# Side-chain choices in a minibinder against RsbW

The target is the serine-protein kinase RsbW from Oceanobacillus iheyensis, and the binder is a helical protein of 87 residues.

Target sequence: MSNYDYIEMKVPAKPEYVGVARLTLSGVANRMGFSYESIEDLKVAVSEAITNAVNHAYNDNESGEINIGFGIYEDHIEIMIADRGESFDLEKIKQETGPYHPEEPVEKLREGGFGLFLIEALMDDVKINNQYGVMIMMSKYIAEEEVDMDDDQISTTQ

Starting binder: SEEIAKEQEEVKESILESLEEYKKDLEEEIKEKPPEEVAKNAYLTRRLMDKVADHILKEGLLSEKNLKELFAEFKKMYEDILEQLAQ

This is the structural model for those sequences.
Amino acid sequence: MSNYDYIEMKVPAKPEYVGVARLTLSGVANRMGFSYESIEDLKVAVSEAITNAVNHAYNDNESGEINIGFGIYEDHIEIMIADRGESFDLEKIKQETGPYHPEEPVEKLREGGFGLFLIEALMDDVKINNQYGVMIMMSKYIAEEEVDMDDDQISTTQ
Amino acid sequence: SEEIAKEQEEVKESILESLEEYKKDLEEEIKEKPPEEVAKNAYLTRRLMDKVADHILKEGLLSEKNLKELFAEFKKMYEDILEQLAQ
Repeated sequence: MSNYDYIEMKVPAKPEYVGVARLTLSGVANRMGFSYESIEDLKVAVSEAITNAVNHAYNDNESGEINIGFGIYEDHIEIMIADRGESFDLEKIKQETGPYHPEEPVEKLREGGFGLFLIEALMDDVKINNQYGVMIMMSKYIAEEEVDMDDDQISTTQ
Repeated sequence: SEEIAKEQEEVKESILESLEEYKKDLEEEIKEKPPEEVAKNAYLTRRLMDKVADHILKEGLLSEKNLKELFAEFKKMYEDILEQLAQ
């Protein structure tokens, strides 16, 4: 079983609180030993996910809050963002969360904006759960190359 | 197939629409932020757009030809912003 630390925060569903989450992420990722470029990528992906959640919650605004979770593992970080303020049950959510699968790429781009593609391009894994509103779970490994996807391990294993 | 090629063109157009929106945001920044900050933001935008388009290619939603065209458009956006900053 993987050991991890967990930090969870609830913030009002307002744009001015995106920066608070970014600062928290930056501090956590730096302490974990992510490279500068990986920290920048994490900040962009998380900012996009939080902004999306804020916009969705504001329009639908039943709770007025968003919930942000940071799973801190030895070799990677998991980040969960939901447009409802309820606390996460990580193990249950992982069982119920599937990969992102847009039904029509063009419609998804127009509805969700470019941000979801940005998140997918920057993170090692992205999963979406719509059970209690929109929830995005993202992962990034500290040694992003697969212990180096090394110079000659660009494809599958031998 | 023709269906796949049509979808790839639609994806390319959607990416270009997003690029246009990002460019408009950068142009507003020119009016309100230091030039070096805008230049950094333009660079980061181009870098991220390149990564996103490459990811979409890997998902089978773009052709190699469309990717090259998109890279050229992202570069042009970046150069246009730098040119505006030089004014």

The target site includes an acidic helical face (E37, E40, D41), a hydrophobic patch (V44, F114, F117, L118, L122) and a loop of mixed acidic and nonpolar residues (E145 to D150). All structures and binding effects here are model predictions, and experiments might show otherwise.

Each variant carries two binder mutations and is compared with the current lead, the best design so far. The first lead is the starting binder, which cannot be placed reliably on the target.

## 1. Positions 15 and 22

With I to Y at position 15 and Y to F at position 22, the variant is a worse predicted binder than the current lead. Both mutations lie in helix 1, one adding a ring and the other removing a hydroxyl. Neither design docks convincingly, so contacts offer no explanation.

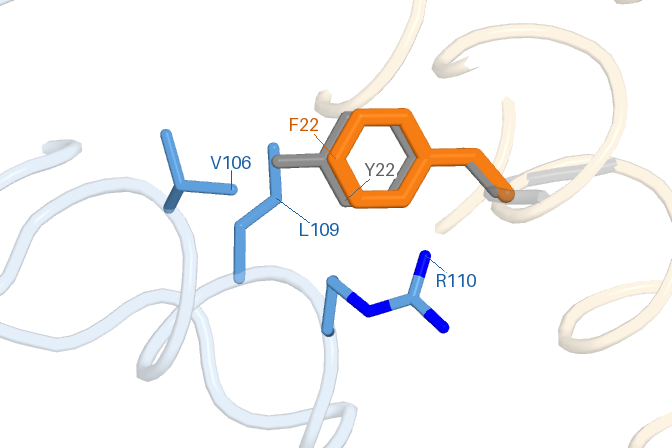
Y to F at position 22 near target V106, L109 and R110, with the old binder overlaid on the new pose (old side chain gray, new orange, target residues blue). Dashes in these pictures mark polar contacts in a single prediction; a bond that most other predictions lack is treated as absent in the text.

## 2. Positions 19 and 30

L to A at position 19 and I to M at position 30 are expected to leave binding about unchanged. One helix 1 side chain shrinks and another becomes more flexible, but the binder's placement remains uncertain. The lead stands.

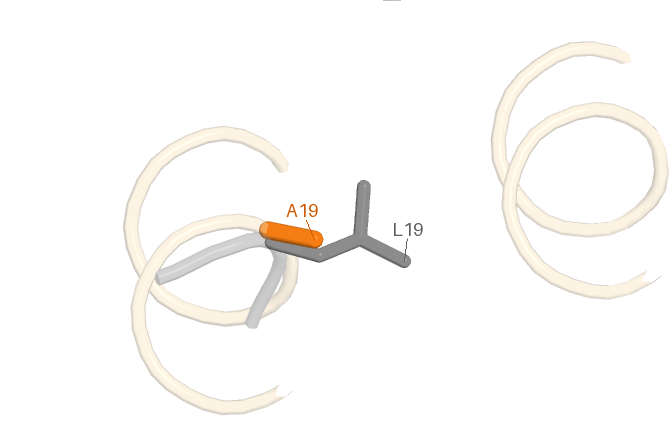
Overlay of L to A at position 19, with no target residue close enough to draw.

## 3. Positions 48 and 56

In this model, L to R at position 48 and I to A at position 56 make the design far better at binding. Both are carried forward.

A defined pose emerges, with helix 2 setting R48 against target V44 and L122, and A56 against target F117. Arginine plausibly suits this border between nonpolar and acidic surfaces, having a hydrocarbon stem and a charged tip, while alanine may leave room for the target's ring. Their contributions cannot be separated.

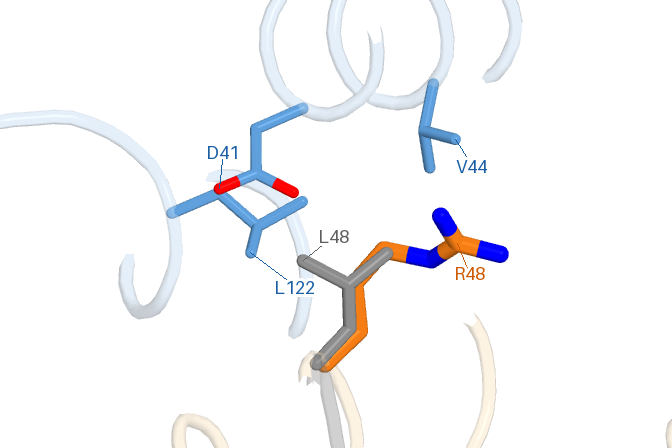
Overlay of L to R at position 48, with target D41, V44 and L122.

## 4. Positions 7 and 63

If the binder undergoes E to Q at position 7 and S to N at position 63, its complex is predicted to form about as readily. Residue 7 only grazes target R110, charged or not, and loop residue 63 has no lasting target contact. Neither mutation is kept.

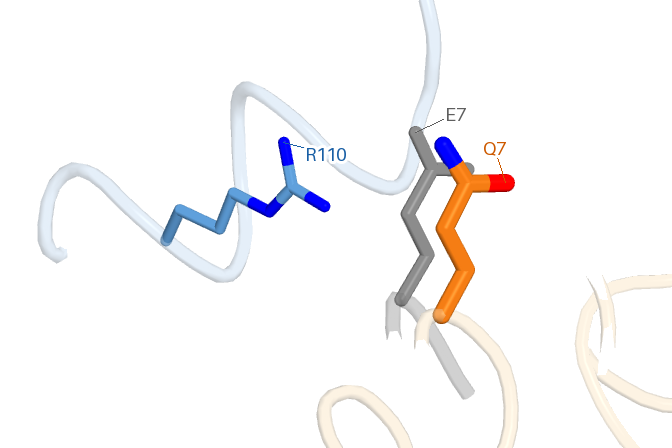
E to Q at position 7, beside target R110.

## 5. Positions 18 and 54

Swapped into the current lead, S to V at position 18 and D to K at position 54 boost predicted binding, and both are kept.

In helix 1, valine offers target F114 a more hydrophobic partner than serine does. Residue 54 makes no persistent contact in either form, though a positive charge may suit the acidic target. Binder K51 and E59 also gain salt bridges to target E37 and K108, respectively. Either mutation could be responsible.

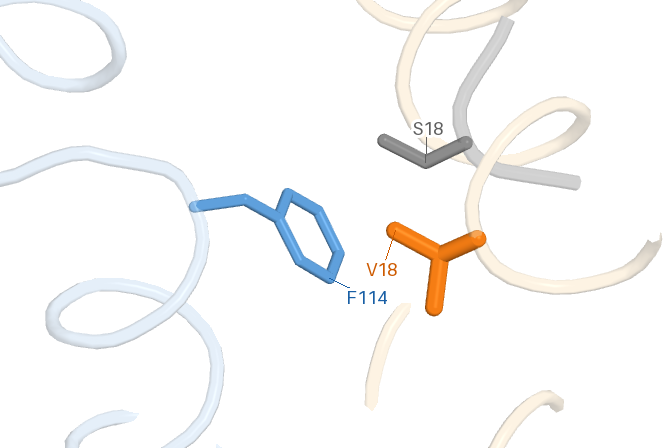
S to V at position 18, beside target F114.

## 6. Positions 47 and 51

After R to Y at position 47 and K to W at position 51, predicted affinity stands far below that of the current lead. In the lead, both helix 2 residues form salt bridges with target E37, and K51 also pairs with target D41. Aromatic rings cannot replace those charges, which may be why the variant has no reliable pose.

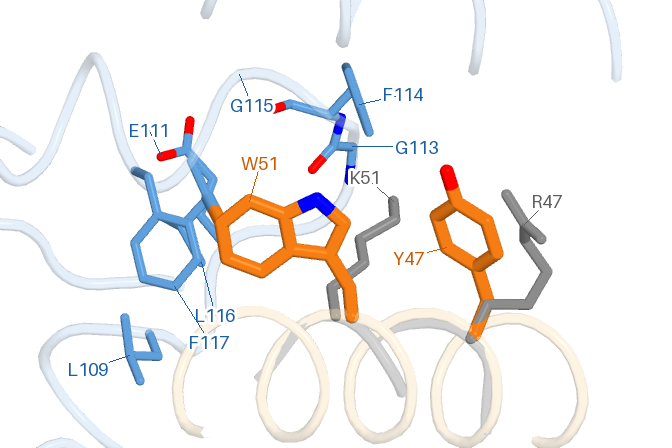
Overlay of R to Y at position 47 and K to W at position 51, with target residues including L109, F114 and F117.

## 7. Positions 7 and 15

With E to W at position 7 and I to S at position 15, the variant is a worse binder in the model. W7 keeps the contact with target V106 and adds L109, but serine offers target F114 less nonpolar surface than isoleucine. The pose shifts, and the salt bridge from binder E10 to target R110 breaks.

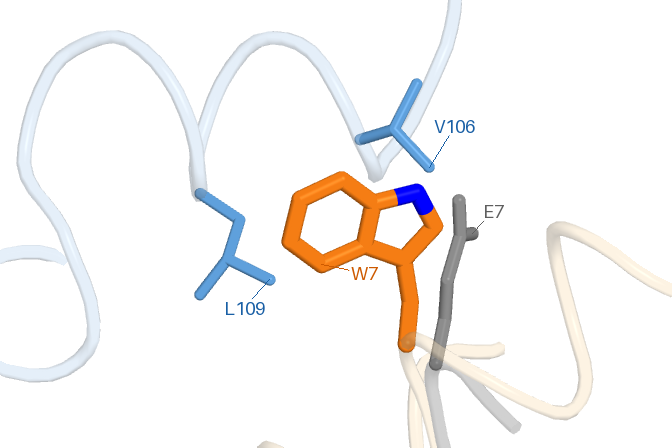
Overlay of E to W at position 7, with target V106 and L109.

## 8. Positions 48 and 54

R to L at position 48 and K to E at position 54 are expected to weaken the complex. Residue 48 retains target L122 but trades V44 for L118 as the binder moves, while residue 54 stays out of contact. Both mutations make the binder more negative, a possible liability near an acidic surface.

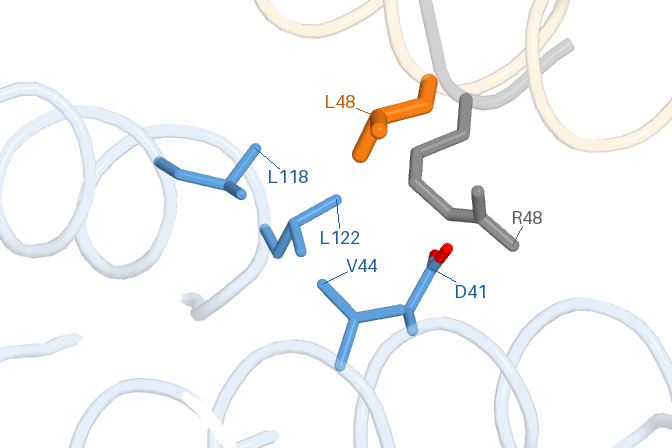
R to L at position 48, with target D41, V44, L118 and L122.

## 9. Positions 48 and 50

In this model, R to V at position 48 and D to K at position 50 leave the design worse at binding. Previously unengaged, residue 50 gains a salt bridge and a backbone hydrogen bond to target D152. However, the shorter V48 exchanges target L122 for L118, and binder I15 leaves target F114. The rearrangement may cost more than the new bonds return.

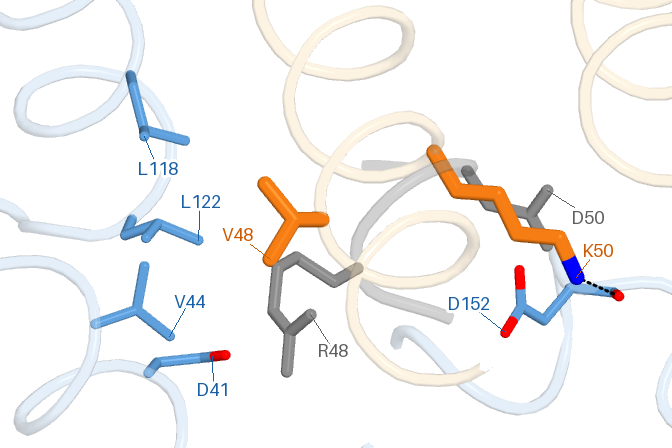
R to V at position 48 and D to K at position 50, with target D41, V44, L118, L122 and D152.

## 10. Positions 43 and 54

Given Y to L at position 43 and K to E at position 54, the complex is predicted to form about as readily, so the lead stands. Leucine loses most of tyrosine's contact with target I154, while a shift pairs binder K40 with target D151. The charge at 54 seems dispensable, which points toward position 48 as the cause of variant 8's decline.

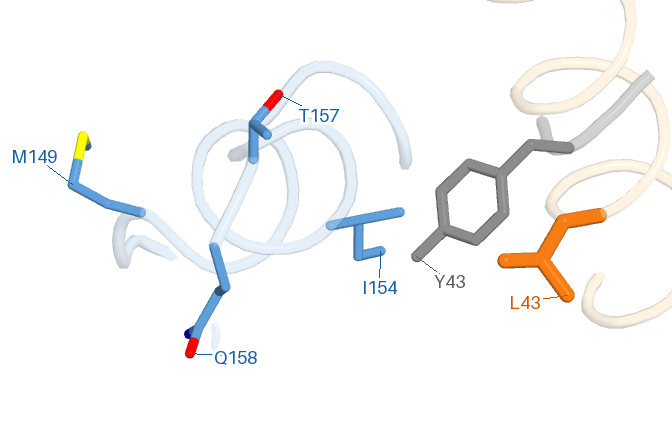
Y to L at position 43, with target M149, I154, T157 and Q158.

## 11. Positions 7 and 46

Introducing E to M at position 7 and R to V at position 46 does not appreciably alter predicted binding. Residue 7 loosens against target V106, and residue 46 gives up target I154. New packing, including binder V18 against target L118, may compensate. Neither mutation is retained.

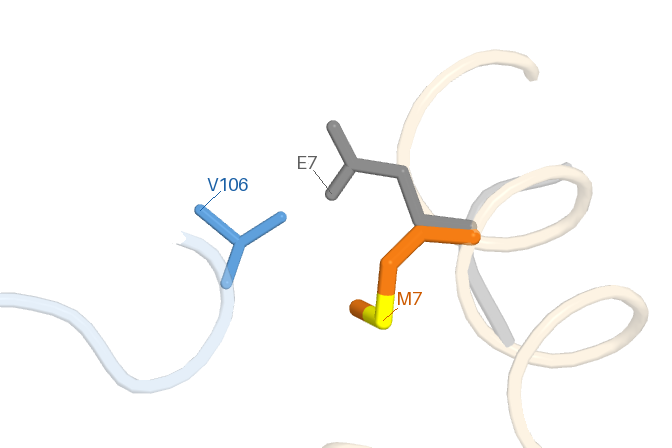
Overlay of E to M at position 7, beside target V106.

## 12. Positions 7 and 47

After E to W at position 7 and R to Y at position 47, computed affinity falls far below the lead's. W7 spreads from target V106 onto P102 and E103. Y47 hydrogen-bonds to target D41 but cannot keep arginine's salt bridge to E37. Both variants with Y47 fare very poorly, suggesting that this charge matters, although neither isolates it.

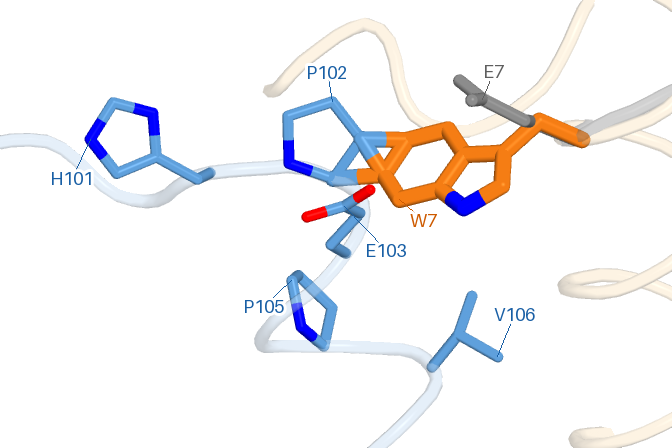
Overlay of E to W at position 7, with target residues including P102, E103 and V106.

## 13. Positions 7 and 50

With E to Q at position 7 and D to I at position 50, the variant is about as good a predicted binder as the lead, which stays. Q7 leaves target V106 and merely brushes R110, while I50 scarcely reaches target D152. Neither engages the target firmly.

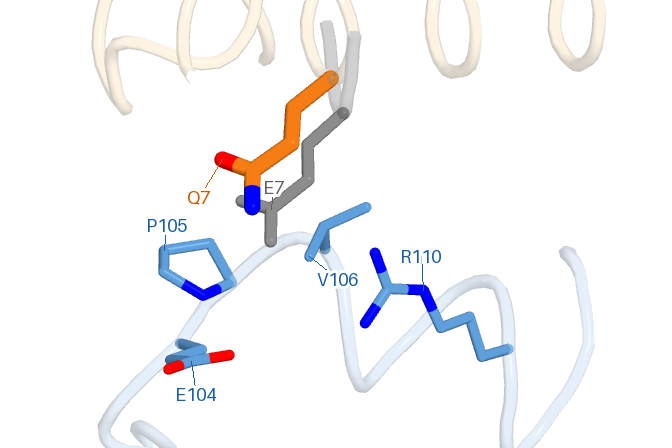
E to Q at position 7, with target E104, P105, V106 and R110.

## 14. Positions 15 and 55

I to F at position 15 and H to F at position 55 are expected to weaken the complex. F15 keeps target F114 and adds F117, and residue 55 still meets target F117, E120 and A121. These contacts do not explain the loss, though a polar histidine may suit the acidic E120 better.

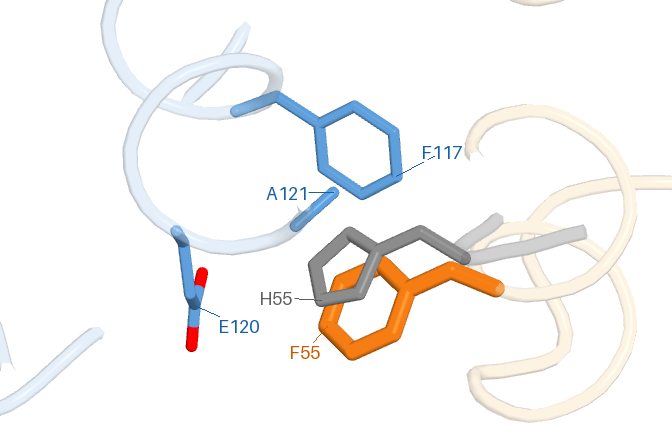
H to F at position 55, with target F117, E120 and A121.

## 15. Positions 44 and 48

In this model, L to V at position 44 and R to N at position 48 leave the design worse at binding. Residue 44 loses target Y36, E37 and E40, and residue 48 trades target V44 and L122 for L118. The shorter side chains probably lack the reach to hold helix 2 in place.

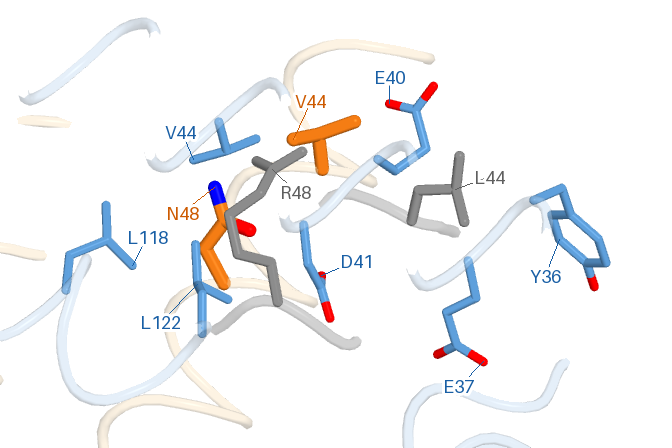
L to V at position 44 and R to N at position 48, with target residues including Y36, V44, L118 and L122.

## 16. Positions 50 and 71

If the binder undergoes D to V at position 50 and F to K at position 71, its complex is predicted to form more readily. This variant becomes the lead.

Two previously unengaged positions now grip the target's loop. V50 rests on target V147 and M149, while K71, in helix 3, forms a salt bridge and a backbone hydrogen bond with target D148. Binder Y43 and R46 also settle onto target M149. The pair appears to match the loop's mix of nonpolar and acidic groups.

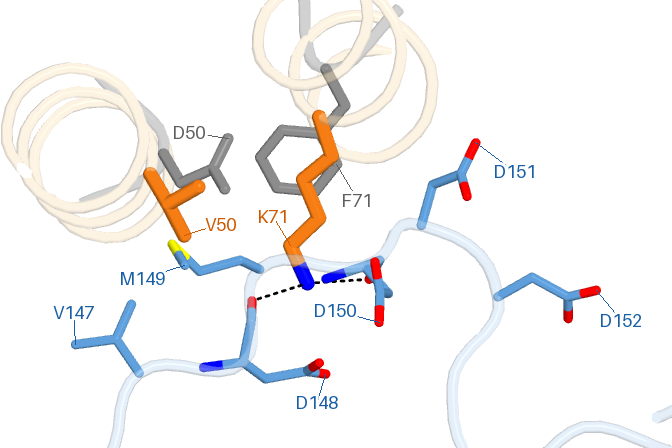
D to V at position 50 and F to K at position 71, with target V147 through D152.

## 17. Positions 55 and 72

Swapped into the current lead, H to N at position 55 and A to Y at position 72 severely impair predicted binding. The binder can no longer be placed with confidence. Asparagine removes the ring lying against target F117, E120 and A121. A72 has no stable target contact, but a bulky tyrosine there could disturb the binder's own fold.

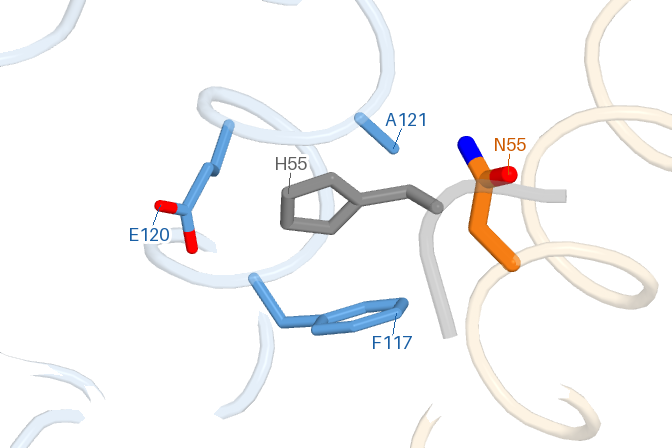
H to N at position 55, with target F117, E120 and A121.

## 18. Positions 43 and 46

After Y to K at position 43 and R to Y at position 46, modelled affinity stands below the lead's. Both positions lose target M149, and residue 46 forfeits its salt bridge to target D150, resting instead on D151 and I154. These positions tolerate other mutations in variants 10 and 11, so they may matter more once this part of the loop is engaged.

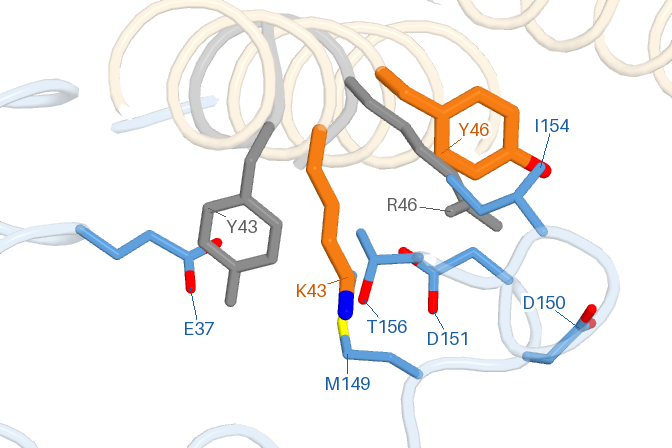
Y to K at position 43 and R to Y at position 46, with target residues including M149, D150, D151 and I154.

## 19. Positions 44 and 48

With L to W at position 44 and R to L at position 48, the variant is about as good a predicted binder as the lead, and is not adopted. W44 preserves the contacts with target Y36, E37 and E40. L48 loses a salt bridge to target D41 but lies against L118 and L122. Arginine is thus replaceable here, perhaps because tryptophan or the loop contacts compensate.

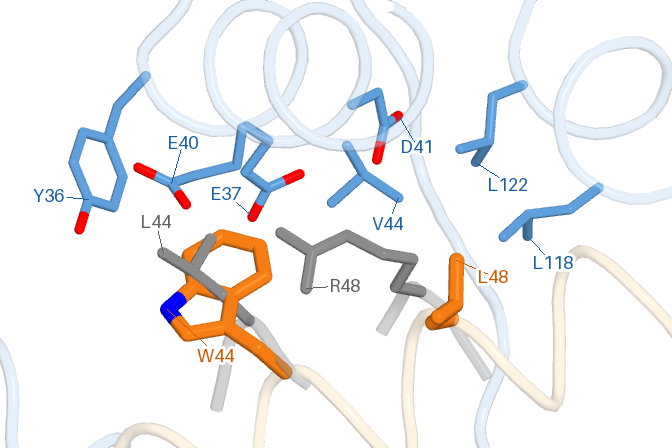
L to W at position 44 and R to L at position 48, with target residues including Y36, D41, L118 and L122.

## The resulting design

Variant 16 is the best overall and is predicted to bind far better than the start, with a confidently modelled interface. It carries the new residues V18, R48, V50, K54, A56 and K71.

Final binder: SEEIAKEQEEVKESILEVLEEYKKDLEEEIKEKPPEEVAKNAYLTRRRMVKVAKHALKEGLLSEKNLKELKAEFKKMYEDILEQLAQ

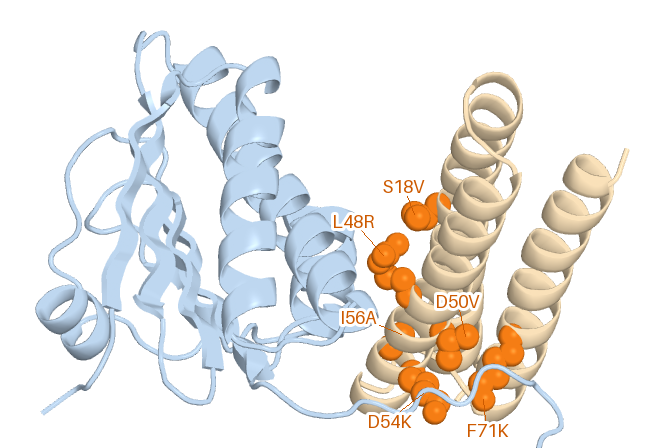
The final complex, with the target pale blue, the binder pale orange and side chains that differ from the start as orange spheres.

## What RsbW wants from a binder

The predictions favor an interface centered on binder helix 2, with positive side chains at 47 and 51 facing target D41 and E145. Beside them, position 44 suits a large hydrophobic residue, and arginine at 48 spans acidic and nonpolar surfaces, though leucine serves in one context.

Around target F114 and F117, the favored binder residues are compact and nonpolar (V18, V52, A56), together with histidine at 55. The target's loop calls for nonpolar surface at binder positions 43 and 50 and positive charge at 46 and 71.

Because the mutations come in pairs, preferences at single positions remain inferences. The predictions argue against aromatic replacements at 47 and 51, shortening 44 and 48 together, and replacing I15 or H55. None of the variants altered at position 7 improves predicted binding.